Mutations in a minibinder against outer membrane lipoprotein Blc

Sequence of the target, outer membrane lipoprotein Blc: MRAALLGALLLLAGCAGAPPADAPRTVPAVELGRYLGTWYEIARLPNRFQDGGGRACEAVTATYSPRDDGGIGVLNRCDDAGQTREAAGRAYSVPGSGDARLRVSFFWPFYGDYWVIGLDPGYRWAVVGAPDRRYLWVLARERRLAPAEWSRAIAIARSEGFAVERLRLTRQPD

Starting binder: MEKSYRYKNVKVVKDLDSGEIRAYFVDDEDGEDDEDFEYVVDDVDEDDDDELLKKLAKLFYENVN

The two are predicted to dock like this:
């Protein structure tokens, strides 16, 4: 009783520009209607947009709203050295992603990937990252995140290969 | 198969099989592919890839720097 294992060799054509095989996983689905509204940034990986060029974004919020065209309106806000900075943009859901992968644009025609890699069952916190793991945000519905929920968010990000030890806590004044 | 164009600290690449266009930051000192925050280009339709990539790279640079 011997099976000769001459496996069919699946010759996959090389896909230049294909996503890395080890890309982080997203949640299976997001109910976008429950995801709308305002989120407070609890922590981030330092990045050139919020921390470069002498910037120091604090009191960071992201607000998501429905658009008349079926897309998502995006309004990001921070306090930077006593000045309010705002960026308005739009997002769409990547088809087939369960609405867990969005593409967000603040200037035409460029879109950044927005992947929901962790989401509280009650939609009280979310973990959002980029496919290359160089960007990561922890978001919450309130300005503070309870230690147990923080630990759950961090465990998810760590399990998906993000450098959580580099997370910067974002100030959220009362 | 890819076509690409570099302008200062940014690079725009078209995957000729899928047609997807992406934009990156690159390391100025080395001129190498230490890409930072990948953007996808969408909502464009143009026949001349070489001219398109040049326009996109300049536009990207002007909006992110």
């Amino acid at each position: 009783m011997r099976a000769a294992l001459l496996g069919a060799l699946l010759l996959l054509a090389g896909c230049a520009g294909a996503p890395p095989a080890d890309a982080p996983r997203t949640v299976p689905a997001v109910e976008l209607g429950r995801y709308l509204g305002t989120w407070y940034e609890i922590a981030r990986l330092p990045n050139r947009f919020q921390d470069g060029g002498g910037r120091a974004c604090e009191a960071v919020t992201a607000t998501y709203s429905p658009r008349d065209d079926g897309g998502i309106g995006v309004l990001n806000r921070c306090d930077d050295a006593g000045q309010t900075r705002e960026a308005a943009g739009r997002a769409y859901s990547v088809p087939g992603s369960g609405d867990a992968r969005l593409r967000v644009s603040f200037f035409w025609p460029f879109y950044g990937d927005y992947w929901v890699i962790g989401l509280d069952p009650g939609y009280r916190w979310a973990v959002v990252g980029a496919p290359d793991r160089r960007y990561l945000w922890v978001l919450a519905r309130e300005r503070r995140l309870a230690p147990a929920e923080w630990s759950r968010a961090i465990a998810i990000a760590r399990s998906e290969g993000f450098a959580v030890e580099r997370l910067r806590l974002t100030r959220q004044p009362d | 198969m890819e076509k690409s164009y570099r302008y200062k600290n940014v690079k725009v690449v078209k995957d000729l099989d899928s047609g997807e266009i992406r934009a990156y930051f690159v390391d100025d000192e080395d001129g190498e592919d230490d890409e930072d925050f990948e953007y996808v280009v969408d909502d464009v339709d143009e026949d001349d890839d070489d001219e398109l990539l040049k326009k996109l790279a300049k536009l990207f640079y002007e909006n992110v720097n």

No experimental data underlie the structures or binding outcomes described here; all are computed predictions.

Round 1. The mutation Asp28→Glu lengthened an acidic residue in a binder loop that had no steady contact with the target. Once it was made, the predicted interaction was preserved, and the starting design was kept. Glu28 found no lasting partner either, which probably explains why the extra methylene mattered little.

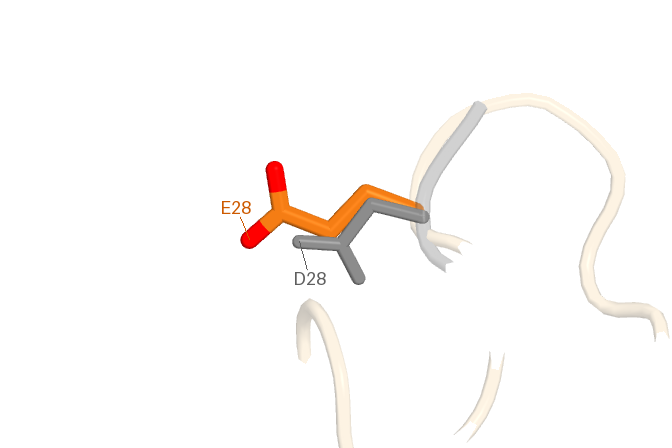
Asp28→Glu, with no target residue near enough to draw; close-ups show the old side chain in gray, the new one in orange and target residues in blue. The close-ups each come from a single predicted structure, whose polar contacts are dashed; a bond that most other predictions lack is treated as absent in the text.

Round 2. Phe37→Met replaced a ring on binder strand 4 that rested against the target's Gly112 and Tyr135. Were the binder to take it on, little change in binding would be expected, so it was not kept. Met37 packed against target Phe49 and Tyr135, suggesting that a flexible hydrophobic chain could stand in for the ring.

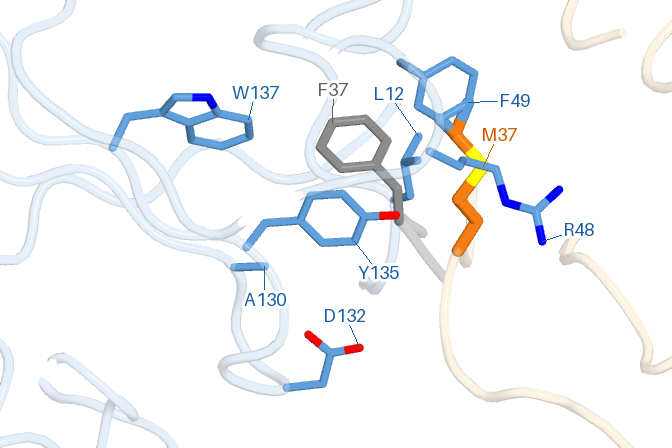
Phe37→Met, with target residues including Phe49 and Tyr135.

Round 3. Glu38→Lys and Leu59→Arg were made together. Glu38, on strand 4, only grazed the target's Tyr111, Gly112, Asp113 and Asp132, while Leu59, on the binder's helix, lay against target Phe110. The pair came out level with the starting design in the prediction and was set aside. Lys38 made no steady contact, and Arg59 packed on target Trp108 and Phe110. Arginine's long aliphatic stem may have substituted for leucine, although the mutations were not separated.

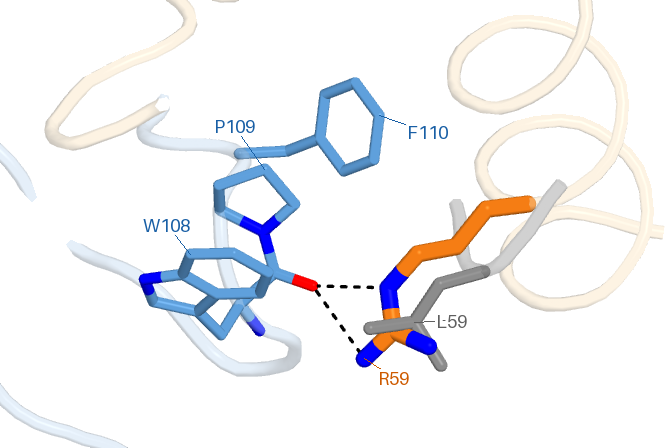
Leu59→Arg, with target Trp108, Pro109 and Phe110.

Round 4. Asp42→Thr altered the loop after strand 4, where Asp42 hydrogen-bonded to the target's Tyr92, packed on its Tyr111 and formed a backbone hydrogen bond with its Pro109. The predicted verdict was neutral, and aspartate stayed. Thr42 retained only the backbone bond, and the binder's Asp43 lost a hydrogen bond to target Tyr111. These side-chain contacts apparently contributed little.

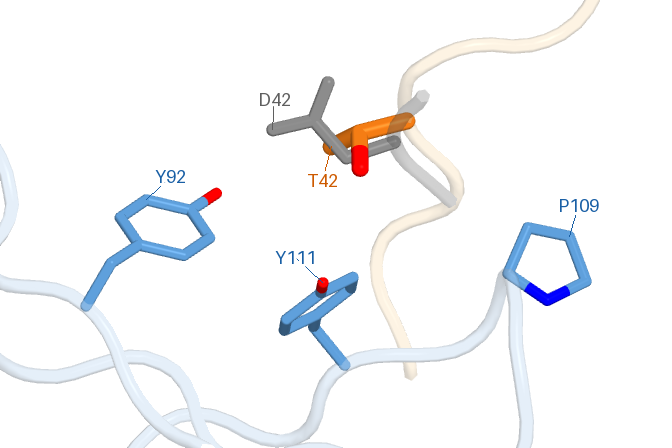
Asp42→Thr, with target Tyr92, Pro109 and Tyr111.

Round 5. Leu56→Ala shortened a helix residue that sat against the target's Pro109 and Phe110. With this mutation, the modelled interaction was severely undermined, and it was discarded. The variant could not be placed on the target with confidence. A methyl group probably could not fill the space left by leucine, which may also have supported the binder's own fold.

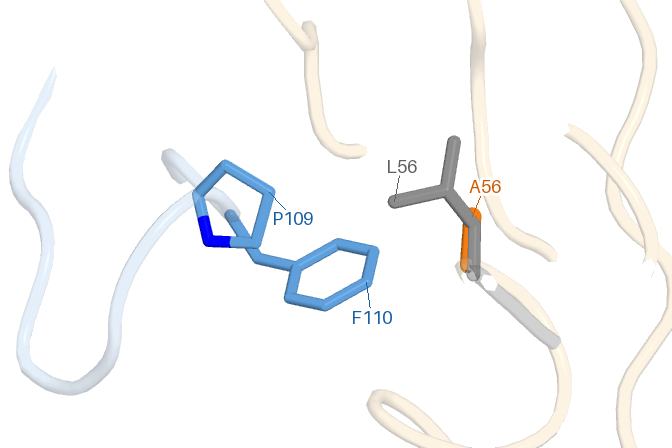
Leu56→Ala, laid onto the earlier design's pose, with target Pro109 and Phe110.

Round 6. Asp34→Ser removed a charge from a binder loop, where the aspartate formed a salt bridge with the target's Arg134. Adopting it was predicted to leave binding about the same, and it was not carried forward. Ser34 had no steady contact, so the bridge seemed dispensable, as ion pairs exposed to water often are.

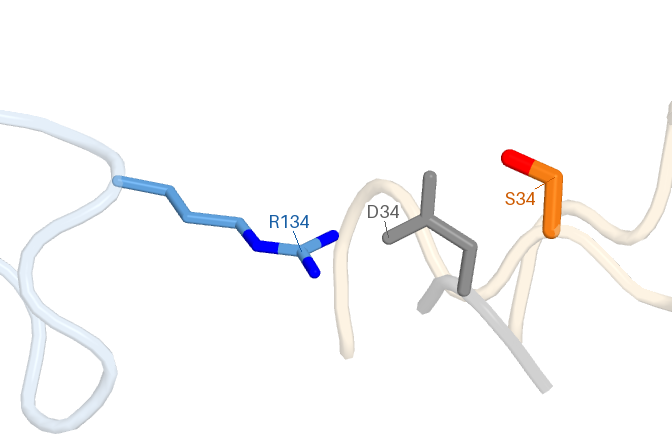
Asp34→Ser, with target Arg134.

Round 7. Glu20→Asn, at a strand 3 position with no steady target contact, was combined with Leu56→Pro, at the helix position facing target Pro109 and Phe110. The variant was predicted to fall far behind the starting design and was dropped. No reliable binding arrangement emerged. Proline, which lacks the amide hydrogen a helix uses, was the likelier cause, but this round alone could not establish that.

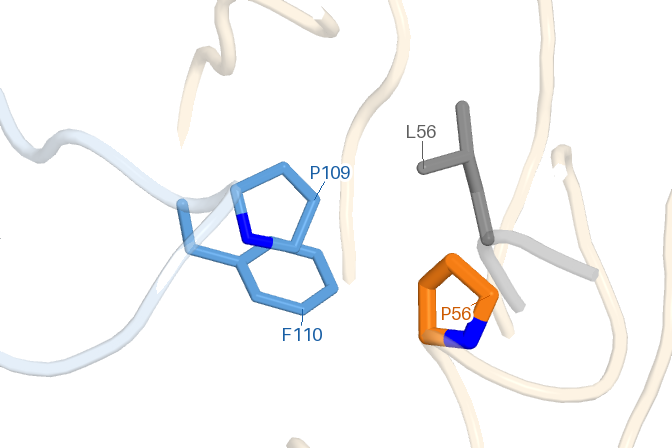
Leu56→Pro, with target Pro109 and Phe110.

Round 8. Tyr39→Met was paired with Asp42→Glu. Tyr39, on strand 4, packed against the target's Phe49, Phe110 and Tyr111, and Asp42 contacted its Tyr92, Pro109 and Tyr111. The computed verdict was a gain, and this became the best design so far. Met39 lay against target Phe107, Phe110 and Tyr111. Glu42 kept the aspartate's contacts, added packing on target Tyr92 and formed a salt bridge with target Arg103. Methionine's adaptable shape and glutamate's longer reach could each have helped; their shares were not resolved.

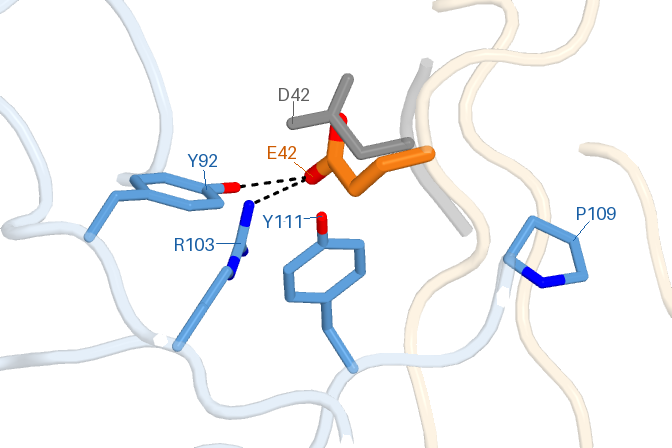
Asp42→Glu, with target Tyr92, Arg103, Pro109 and Tyr111.

Round 9. Leu56→Pro was made alone in the new design, again replacing the leucine that lay on target Pro109 and Phe110. Once it was made, the predicted interaction was greatly weakened, so leucine was retained. The complex again could not be modelled confidently, showing that proline could do this without the position 20 mutation. Since helix-friendly alanine had a similar effect, lost hydrophobic bulk was the likely common cause, perhaps compounded here by helix distortion.

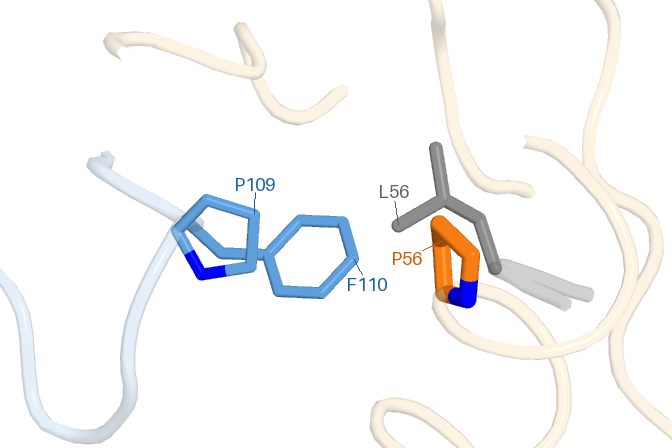
Leu56→Pro as a single mutation, with target Pro109 and Phe110.

Round 10. Val40→Thr changed a strand 4 residue that packed against the target's Arg103 and paired, backbone to backbone, with its Tyr111. Were the binder to take it on, the expected result would be improved binding, and it was carried forward. Thr40 kept the backbone pairing and hydrogen-bonded to Arg103. Threonine shares valine's branched, strand-favoring shape, and its hydroxyl probably suited the charged neighbor better than a methyl did.

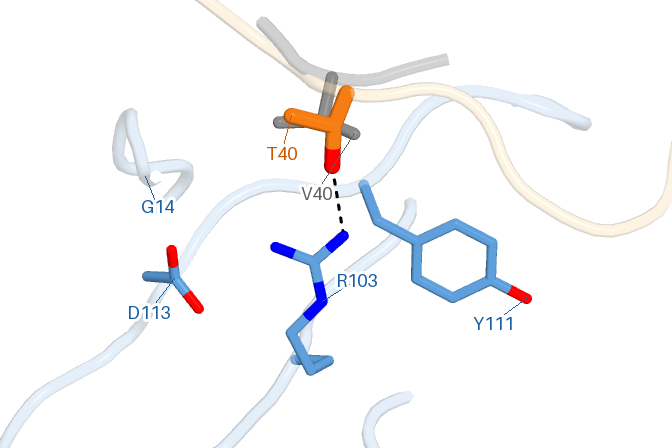
Val40→Thr, with target residues including Arg103 and Tyr111.

Round 11. Met39→Glu put an acid in place of the binder side chain nestled among target Phe107, Phe110 and Tyr111. It came out far behind the best design so far in the prediction, and methionine stayed. Glu39 still touched Phe110 and Tyr111 but lost Phe107. This aromatic patch had accommodated both tyrosine and methionine, and shielding a carboxylate from water there was probably costly.

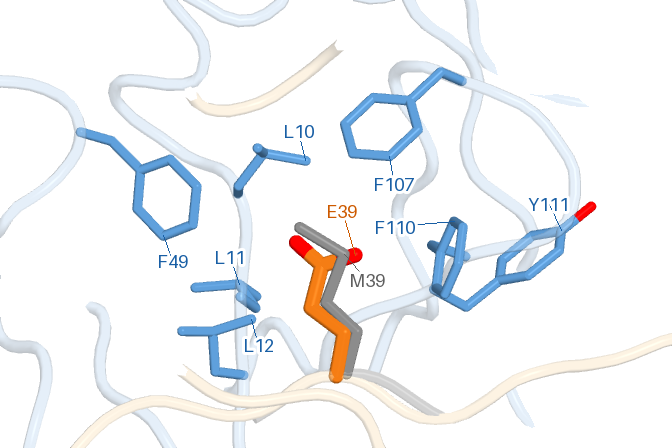
Met39→Glu, with target residues including Phe49, Phe107, Phe110 and Tyr111.

Round 12. Val41→Ser and Asp43→Glu were introduced together. Val41, on strand 4, packed on the target's Pro109 and Phe110, whereas Asp43, in the following loop, by now only brushed its Trp108 and Tyr111. The predicted verdict was a large loss, and neither was kept. Ser41 touched only Pro109, and Glu43 had no steady contact. The binder's Ile21 gained contact with target Phe110, but its Glu42 lost the Arg103 salt bridge, the Pro109 backbone bond and the Tyr111 packing. Removing valine's hydrophobic support may have loosened the whole segment, although neither mutation was tested alone.

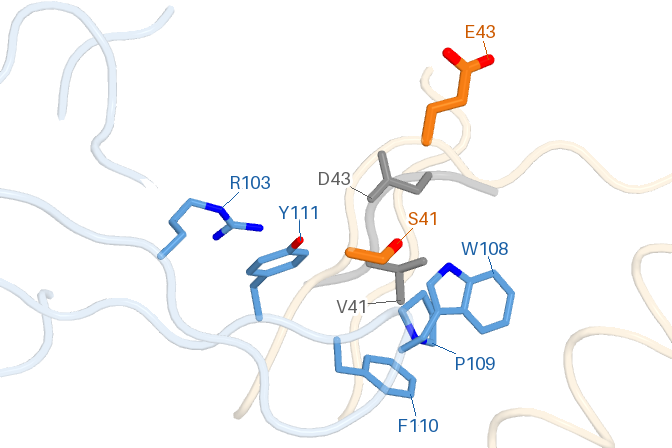
Val41→Ser and Asp43→Glu, with target Arg103, Trp108, Pro109, Phe110 and Tyr111.

Round 13. Glu20→Asp shortened the strand 3 acid, which had no lasting target contact. With it in place, the modelled interaction was preserved, and the best design so far was unchanged. Asp20 merely skimmed target Ala16, consistent with a peripheral position.

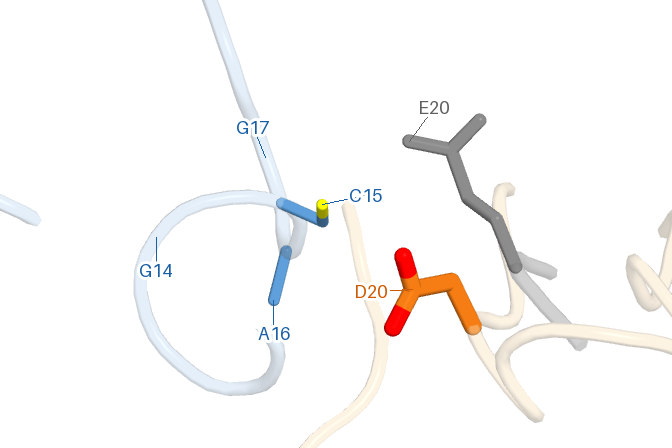
Glu20→Asp, with target Gly14, Cys15, Ala16 and Gly17.

Round 14. Glu42→Thr replaced the binder residue that formed a salt bridge with target Arg103 and also engaged target Tyr92, Pro109 and Tyr111. Adopting it was predicted to bring a loss of binding, so glutamate remained. Thr42 kept the Pro109 backbone bond and Tyr111 packing, but lost Tyr92 and offered Arg103 only a hydrogen bond. Threonine had matched aspartate in round 4 despite losing the Tyr92 bond, so glutamate's advantage probably lay in carrying a charge far enough to pair with Arg103.

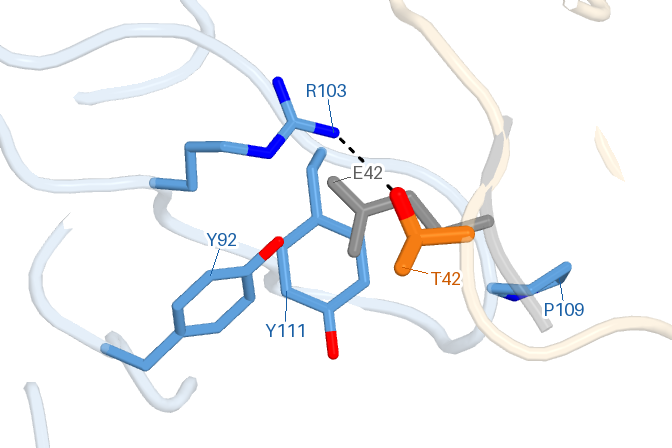
Glu42→Thr, with target Tyr92, Arg103, Pro109 and Tyr111.

Round 15. Asp34→Asn neutralized the loop aspartate, which in this design no longer had a steady target contact. It was predicted to come out level with the best design so far and was not retained. Asn34 likewise had no partner. Elsewhere, the binder's Glu20 gained a hydrogen bond to the backbone of target Gly17, and its Phe37 touched target Ala13, without evident benefit. As with serine, the charge at position 34 appeared unnecessary.

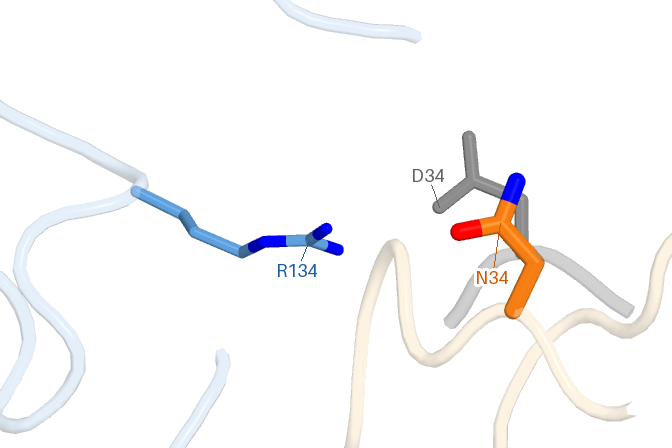
Asp34→Asn, with target Arg134.

Round 16. Asn65→Tyr enlarged the binder's C-terminal residue, which made no steady contact with the target. The computed verdict was a loss, and the mutation was discarded. Tyr65 hydrogen-bonded to target Arg48, but the binder's Met39 lost its packing on target Phe107. A bond at the edge may not have compensated for disturbed hydrophobic packing, although the contacts did not show how the two were linked.

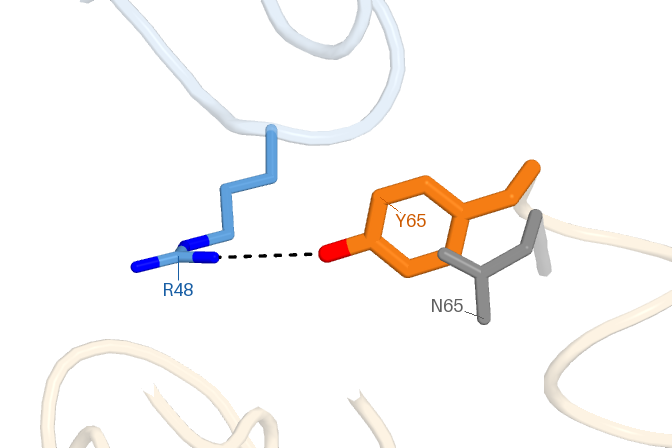
Asn65→Tyr, with target Arg48.

Round 17. Glu38→Ala trimmed a strand 4 residue that by then had no steady target contact. Once it was made, the predicted interaction was strengthened, and the mutation was kept. Ala38 packed against target Phe49. The binder's Asp36 gained a salt bridge with target Arg134, while its Glu35 lost a backbone hydrogen bond to that arginine. Binder Phe37 exchanged packing on target Phe49 and Tyr135 for a backbone hydrogen bond to Tyr135. Since lysine had brought no gain in the round 3 pair, a small nonpolar side chain, rather than loss of the negative charge alone, probably let the strand settle differently.

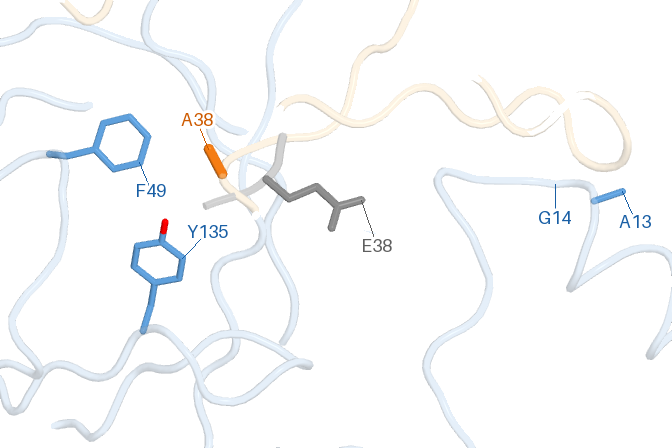
Glu38→Ala, with target Ala13, Gly14, Phe49 and Tyr135.

The best design overall came from round 17 and carried Glu38→Ala, Tyr39→Met, Val40→Thr and Asp42→Glu. It was predicted to bind far better than the starting design, with a confidently modelled interface.

Final binder: MEKSYRYKNVKVVKDLDSGEIRAYFVDDEDGEDDEDFAMTVEDVDEDDDDELLKKLAKLFYENVN

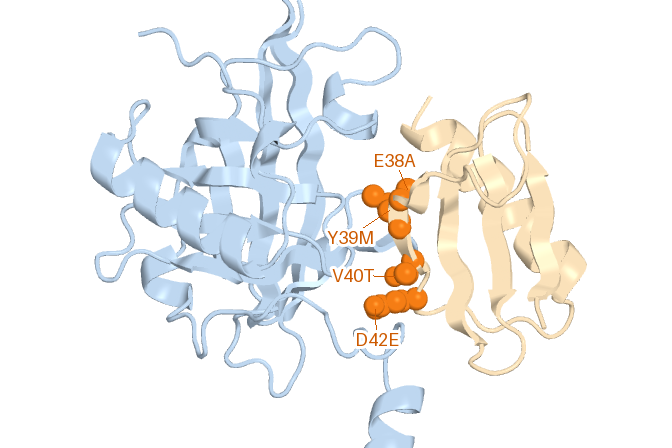
The whole final complex, with the target in pale blue, the binder in pale orange and side chains that differ from the start as orange spheres.

The predictions favored a binder that covered the target's Phe49 and its Phe107–Tyr111 stretch with hydrophobic side chains. Binder Met39, Val41 and Leu56 appeared central, although Val41 was changed only in a pair. Ala23, Phe25, Val44, Leu59, Phe60, Asn63 and Val64 completed this surface; of these, only Leu59 was varied. A small nonpolar residue was favored at binder position 38, against target Phe49.

Beside this patch, the predictions favored a hydroxyl at binder position 40 and a long acid at 42, both engaging target Arg103 while their backbones bonded to target Tyr111 and Pro109, respectively. The binder's Asp27 and Asp36 paired with target Arg48, and Asp36 also with Arg134, but neither was tested. The mutations tried at binder positions 20, 28, 34 and 37 made little predicted difference on their own. The predictions argued most strongly against alanine or proline at 56, an acid at 39, and serine at 41 combined with glutamate at 43, and also against threonine in place of Glu42 and tyrosine at 65.